# Nanobody variants against a PEGA domain-containing protein from Myxococcus

Target sequence: MARAREMMAGAQSTSGDVALRCDPDDAEVYLDGVLQGLCSDYSGSPRGLTLGTGLHQIEVKKRGYWPYTTYYEPSGARARLTIQLRSSESVPGGSTP

Starting nanobody, numbered sequentially along the chain: QVQLVESGGGLVQAGGSLRLSCAASGFTGNILVMAWYRQAPGKEREWVAAISARSGETRYADSVKGRFTISRDNAKNTVYLQMNSLKPEDTAVYYCNVLDLSRGGDIYNYWGQGTQVTVSA

All structures, and all judgments of whether a change strengthens, weakens or maintains binding, come from computation rather than measurement.

## The base of CDR3 and the neighbouring loops

The first candidate has valine in place of the binder's Leu99, which only grazes the target's Thr70, Tyr71 and Tyr72. The swap is predicted to be beneficial and enters the baseline, the best design so far. Val99 rests against Tyr72, and the binder's Ile107 gains contact with the target's Val18. The shorter side chain may let CDR3 settle more closely.

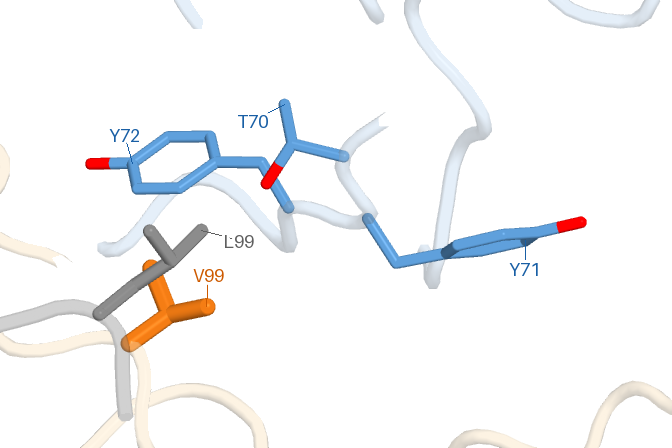
Valine in place of Leu99 near the target's Thr70, Tyr71 and Tyr72, with the old side chain gray, the new one orange and target residues blue. These views use one predicted model apiece and draw its polar contacts as dashes; only those that persist from model to model count as bonds in the text.

In CDR2, isoleucine goes in place of Ser52, which hydrogen-bonds to the target's Glu73. Predicted binding is greatly reduced. The complex cannot be modelled reliably, so the new contacts are unknown. Isoleucine has no hydroxyl to offer the carboxylate and may also crowd it.

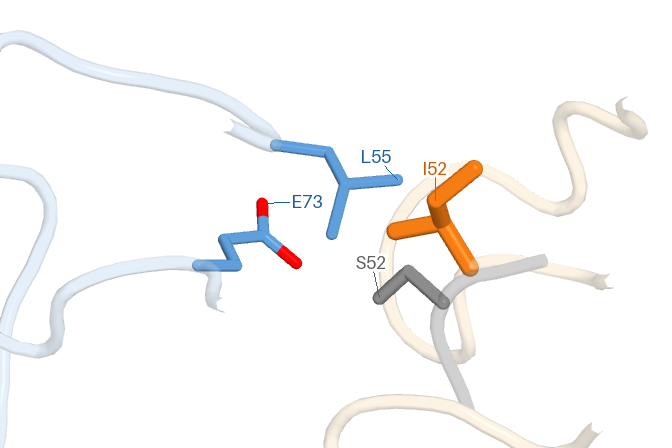
Isoleucine in place of Ser52, with the target's Leu55 and Glu73.

Serine is tried in place of Asn30, a CDR1 residue without lasting target contact. The swap is predicted to be neutral and is not retained. Serine makes no stable contact either, which probably explains the indifference.

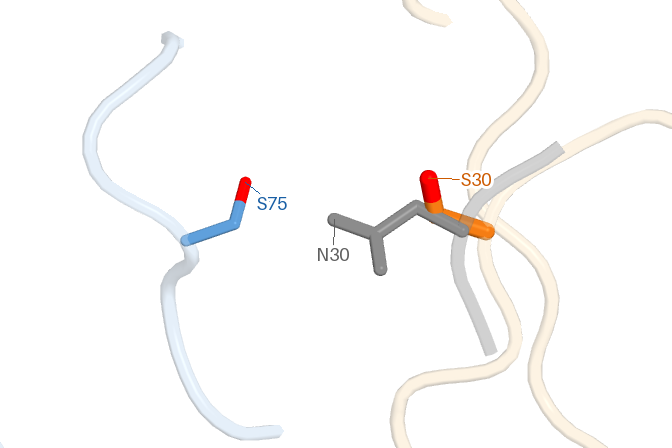
Serine in place of Asn30, with the target's Ser75.

## CDR3 along the target's Ala79 and Arg80

The next candidate carries lysine in place of Gly105, whose backbone hydrogen-bonds to that of the target's Arg80. It is predicted to bind more weakly. That bond survives, but the one from the binder's Gly104 backbone to Arg80 is lost. A side chain may distort this turn, and a positive charge is an unfavorable neighbour for arginine.

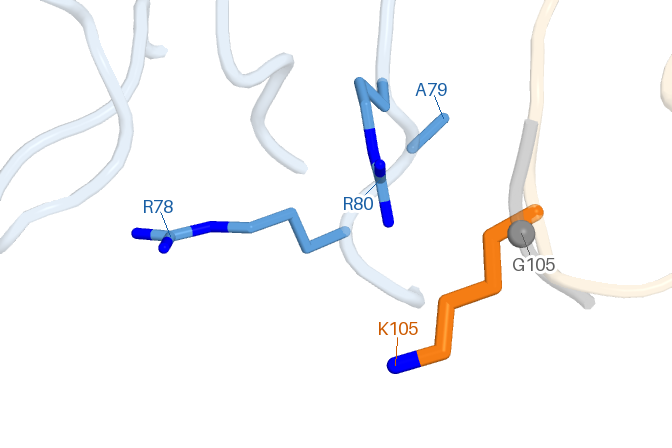
Lysine in place of Gly105, with the target's Arg78, Ala79 and Arg80.

Alanine in place of Leu101 shortens a CDR3 side chain that lies against the target's Ala79. This is predicted to impair binding. Ala101 makes no lasting contact, and the binder's Ile107 loses the target's Val18, suggesting that leucine both covers a hydrophobic patch and supports the loop.

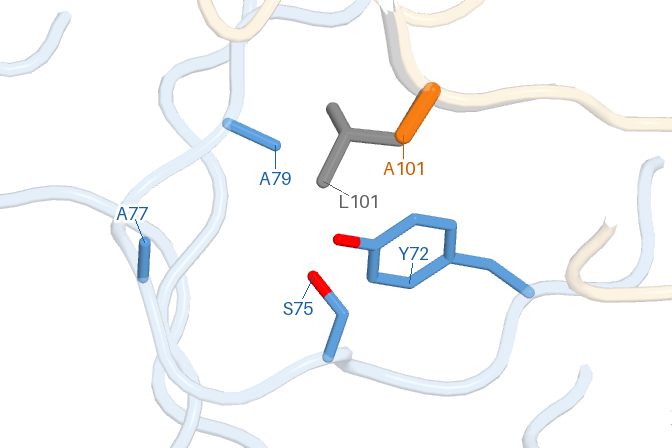
Alanine in place of Leu101, with the target's Tyr72, Ser75, Ala77 and Ala79.

Another candidate puts serine in place of Gly105, the backbone partner of the target's Arg80. It is inferior to the baseline by the score. The backbone bond persists, and the contacts offer no explanation. Since serine is small and uncharged, the loop may need a conformation that glycine adopts most easily.

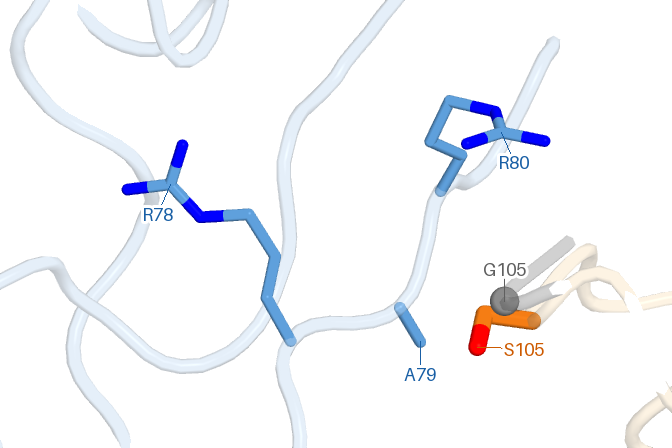
Serine in place of Gly105, with the target's Arg78, Ala79 and Arg80.

With tryptophan in place of Gly105, a large ring is added at the same backbone link. The swap is predicted to be deleterious. The link to the target's Arg80 holds, while the binder's Gly104 again loses its bond. Three very different side chains thus point to a preference for glycine itself.

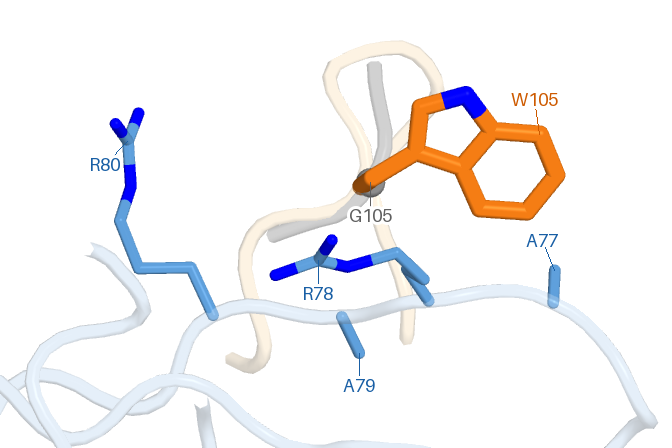
Tryptophan in place of Gly105, with the target's Ala77, Arg78, Ala79 and Arg80.

Glycine is introduced in place of Tyr108, a CDR3 residue with no persistent target contact. Predicted binding is improved, and Gly108 joins Val99 in the baseline. Glycine makes no stable contact either, so any reason is indirect: added backbone freedom might help the adjacent Ile107 and Asn109 meet the target.

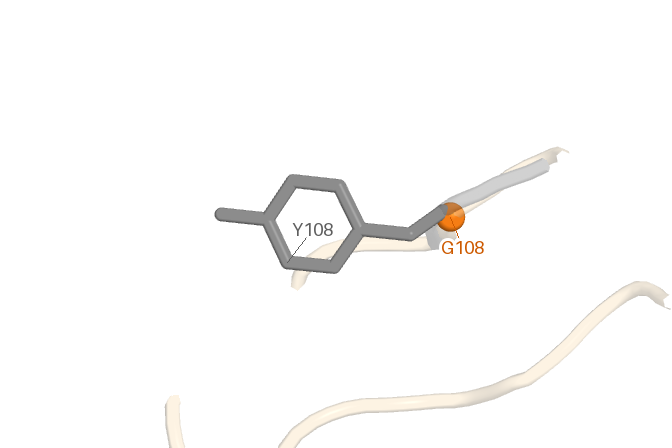
Glycine in place of Tyr108, with no target residue near enough to show.

Methionine in place of Leu101 changes the side chain touching the target's Ala79. This candidate is predicted to bind far more weakly. Methionine still reaches Ala79, but the binder's Leu32, Ile107 and Asn109 lose their respective contacts with the target's Ser75, Val18 and Thr70. Leucine's branched shape, beyond its hydrophobicity, appears to help position the loops.

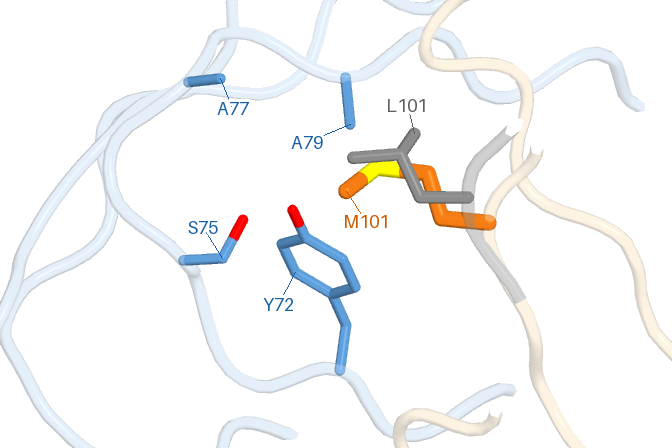
Methionine in place of Leu101, with the target's Tyr72, Ser75, Ala77 and Ala79.

Glutamate in place of Arg103 reverses the charge of a CDR3 residue that does not regularly meet the target. Predicted binding is essentially unchanged, and the baseline keeps arginine. Glutamate also stays clear of the target, so charge probably matters little here.

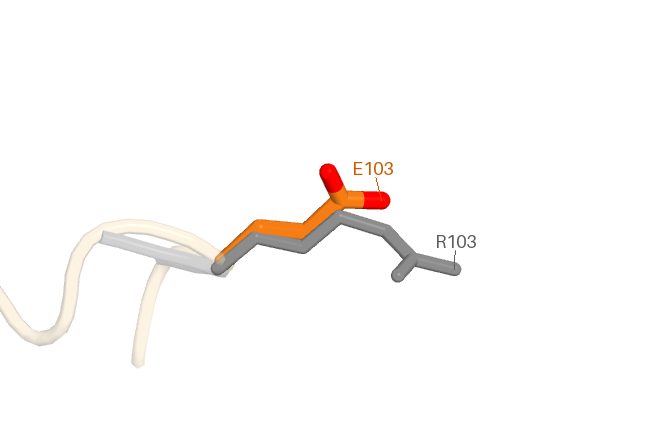
Glutamate in place of Arg103, with no target residue in range.

The next candidate combines serine in place of Asp106 with valine in place of Ile107. Asp106 forms a salt bridge with the target's Arg80, while Ile107 bonds to Arg80 backbone to backbone and nestles among Val18, Tyr72, Ala79, Arg80 and Leu81. The pair is predicted to be neutral and is not adopted. Ser106 hydrogen-bonds to Arg80, and Val107 keeps the backbone bond but gives up Val18 and Ala79. Neither the salt bridge nor isoleucine's full reach seems essential.

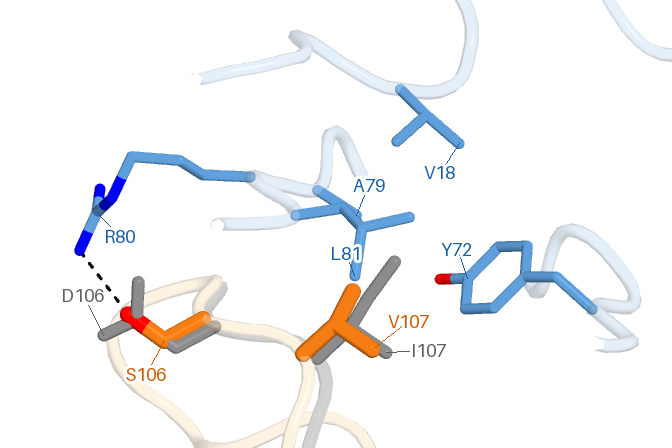
Serine in place of Asp106 and valine in place of Ile107, with the target's Val18, Tyr72, Ala79, Arg80 and Leu81.

At the same salt bridge and hydrophobic contact, glutamate goes in place of Asp106 and threonine in place of Ile107. Together they are predicted to impair binding severely. Glu106 keeps the bridge, and Thr107 adds a hydrogen bond to the target's Arg80 backbone while losing Val18 and Ala79. The binder's Leu32 and Asn109 also part from the target's Ser75 and Thr70. Since the similarly sized valine was tolerated, threonine's polarity is a plausible cause, although the longer glutamate could be responsible.

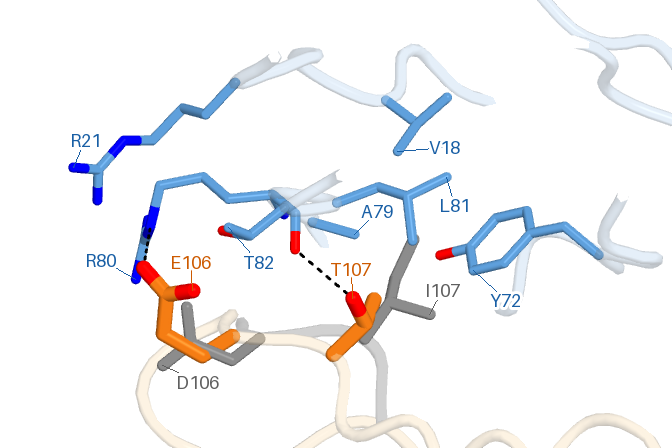
Glutamate in place of Asp106 and threonine in place of Ile107, with the target's Val18, Arg21, Tyr72, Ala79, Arg80, Leu81 and Thr82.

## The surface around the target's Leu55, Tyr71 and Tyr72

In CDR2, methionine in place of Ala50 accompanies glutamine in place of Glu57. Ala50 touches the target's Tyr71; Glu57 lies against Leu55 and hydrogen-bonds to its backbone, close to the like-charged Glu73. The candidate is markedly inferior by the score. Met50 reaches both Leu55 and Tyr71, but Gln57 loses the hydrogen bond and only brushes Leu55. The binder's Arg54 gains the target's Glu73, while Leu32 and Asn109 lose Ser75 and Thr70. Crowding by methionine or the missing bond may outweigh any relief of repulsion.

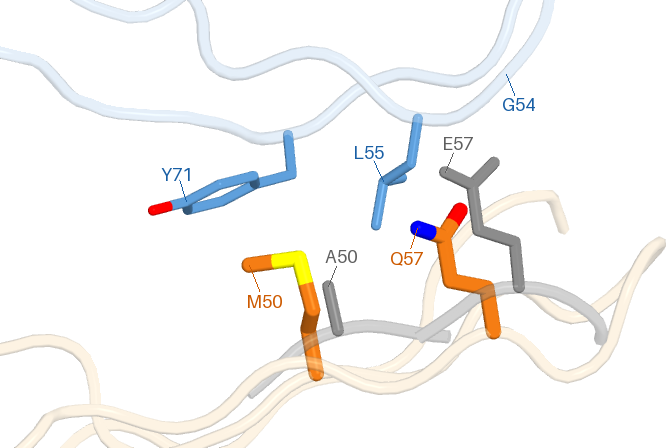
Methionine in place of Ala50 and glutamine in place of Glu57, with the target's Gly54, Leu55 and Tyr71.

Another candidate has methionine in place of both Arg59, which lies across the target's Leu55 and Tyr71, and Gly105, the backbone partner of Arg80. Predicted binding is sharply reduced. Both methionines preserve those contacts, and Met105 adds the target's Ala77, but the binder's Leu32, Glu57 and Leu101 no longer rest against Ser75, Leu55 and Ala79, respectively. Losing glycine probably contributes, given the earlier swaps; the share of Met59 is unresolved.

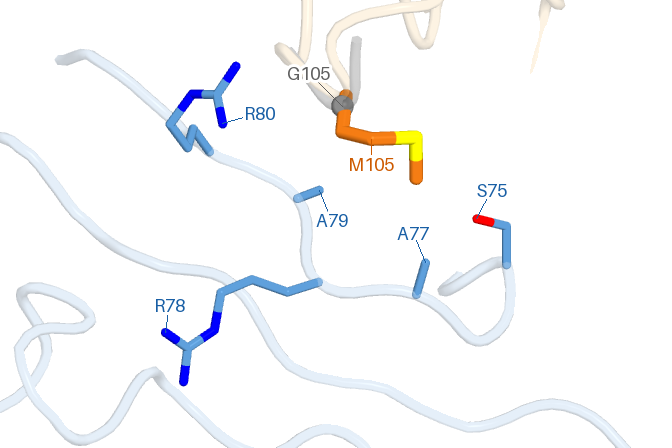
Methionine in place of Gly105, with the target's Ser75, Ala77, Arg78, Ala79 and Arg80.

Leucine returns in place of Val99, here only skimming the target's Thr70, Tyr71 and Tyr72, alongside isoleucine in place of Leu101, which meets Ala79. The combination is predicted to be deleterious. Leu99 touches Tyr72 and Ile101 retains Ala79, but the binder's Ile107 and Asn109 lose the target's Val18 and Thr70. Undoing the first swap could suffice to explain this. Either residue at 99 can reach Tyr72, so valine's advantage more likely lies in seating the loop.

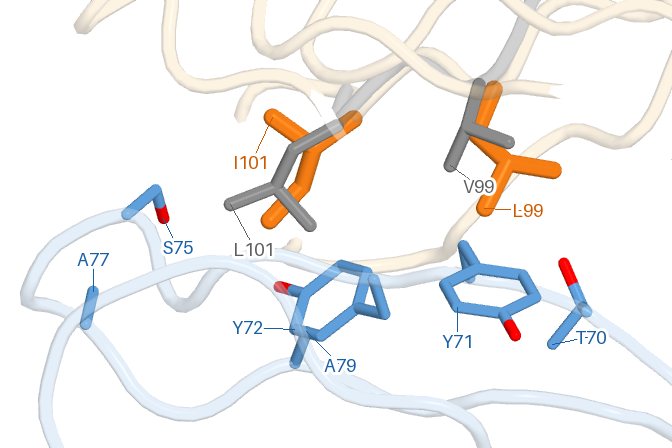
Leucine in place of Val99 and isoleucine in place of Leu101, with the target's Thr70, Tyr71, Tyr72, Ser75, Ala77 and Ala79.

Phenylalanine in place of Arg59, over the target's Leu55 and Tyr71, is paired with leucine in place of Ile107, which spans Val18, Tyr72 and Ala79 to Leu81. This candidate is predicted to bind much more weakly. Phe59 loses Tyr71, and Leu107 keeps its backbone bond but loses side-chain contact with Val18 and Arg80. The binder's Asn109 settles against the target's Tyr68, while Leu32, Val33 and Glu44 separate from Ser75, Tyr72 and Trp66. Such scattered changes suggest a shifted fit, attributable to either swap or both.

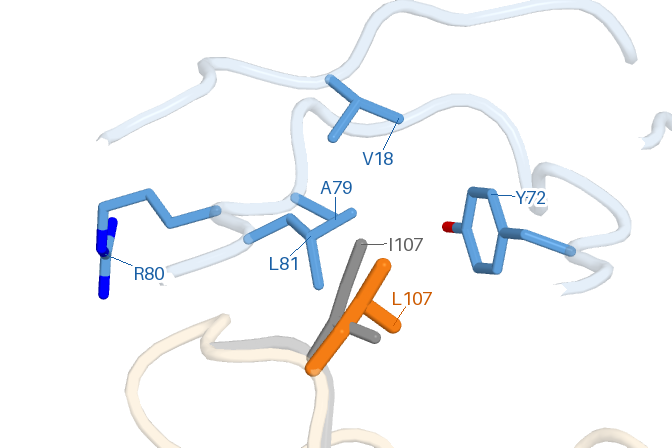
Leucine in place of Ile107, with the target's Val18, Tyr72, Ala79, Arg80 and Leu81.

In CDR1, serine goes in place of Gly29, which has no lasting target contact, and isoleucine in place of Leu32, which touches the target's Tyr72 and Ser75. The pair is predicted to improve binding, and both enter the baseline. Ser29 makes no stable contact, while Ile32 keeps Tyr72 and trades Ser75 for Glu73. The binder's Arg54 now leans on Glu73, and Ser55 regains a hydrogen bond to it. Better organization around this glutamate is a likely reason, though neither swap is isolated.

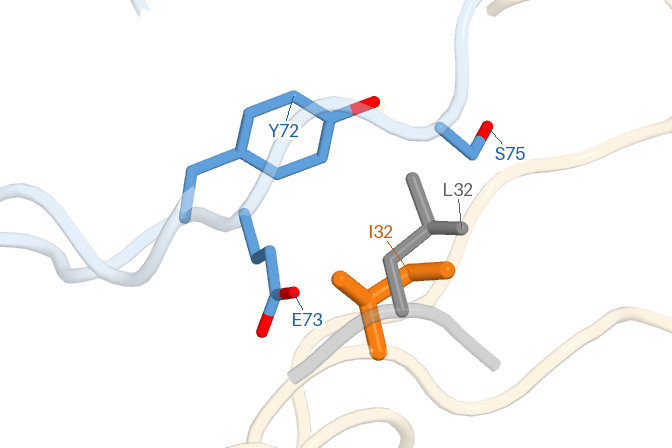
Isoleucine in place of Leu32, with the target's Tyr72, Glu73 and Ser75.

## The interface as a whole

The best design carries Ser29, Ile32, Val99 and Gly108. It is far superior to the starting nanobody by the score, and its interface is modelled with confidence.

Final sequence: QVQLVESGGGLVQAGGSLRLSCAASGFTSNIIVMAWYRQAPGKEREWVAAISARSGETRYADSVKGRFTISRDNAKNTVYLQMNSLKPEDTAVYYCNVVDLSRGGDIGNYWGQGTQVTVSA

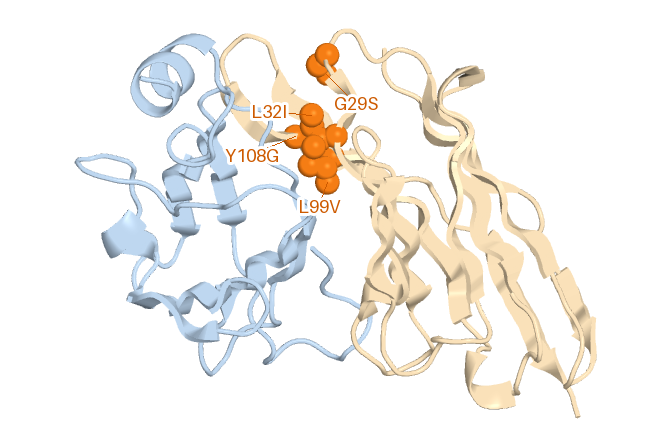
The final complex, with the target pale blue, the binder pale orange and side chains differing from the start as orange spheres.

The predictions favor close hydrophobic coverage of the target's Leu55, Tyr71 and Tyr72, supplied by the binder's Ile32, Val33, Trp47, Ala50 and Arg59, with Glu57 and Arg59 bonding to the Leu55 backbone. The target's Glu73 appears to want small hydrogen-bond donors, as provided by the binder's Ser52 and Ser55. Framework contacts, including those of Tyr37, Glu44, Arg45 and Trp111, were never varied.

In CDR3, the predictions favor valine at 99, leucine at 101, and glycine at 105 and 108, with the backbone bonded to the target's Arg80. Position 107 suits isoleucine, or valine when paired with Ser106, and 106 can meet Arg80 through a salt bridge or a hydrogen bond. Positions 30 and 103 tolerate the swaps tried.

The changes to avoid are a bulky nonpolar residue at 52, a side chain at 105 and reshaping of Leu101. Threonine or leucine at 107 and replacements at 50, 57 and 59 are also suspect, although they were tested only in pairs.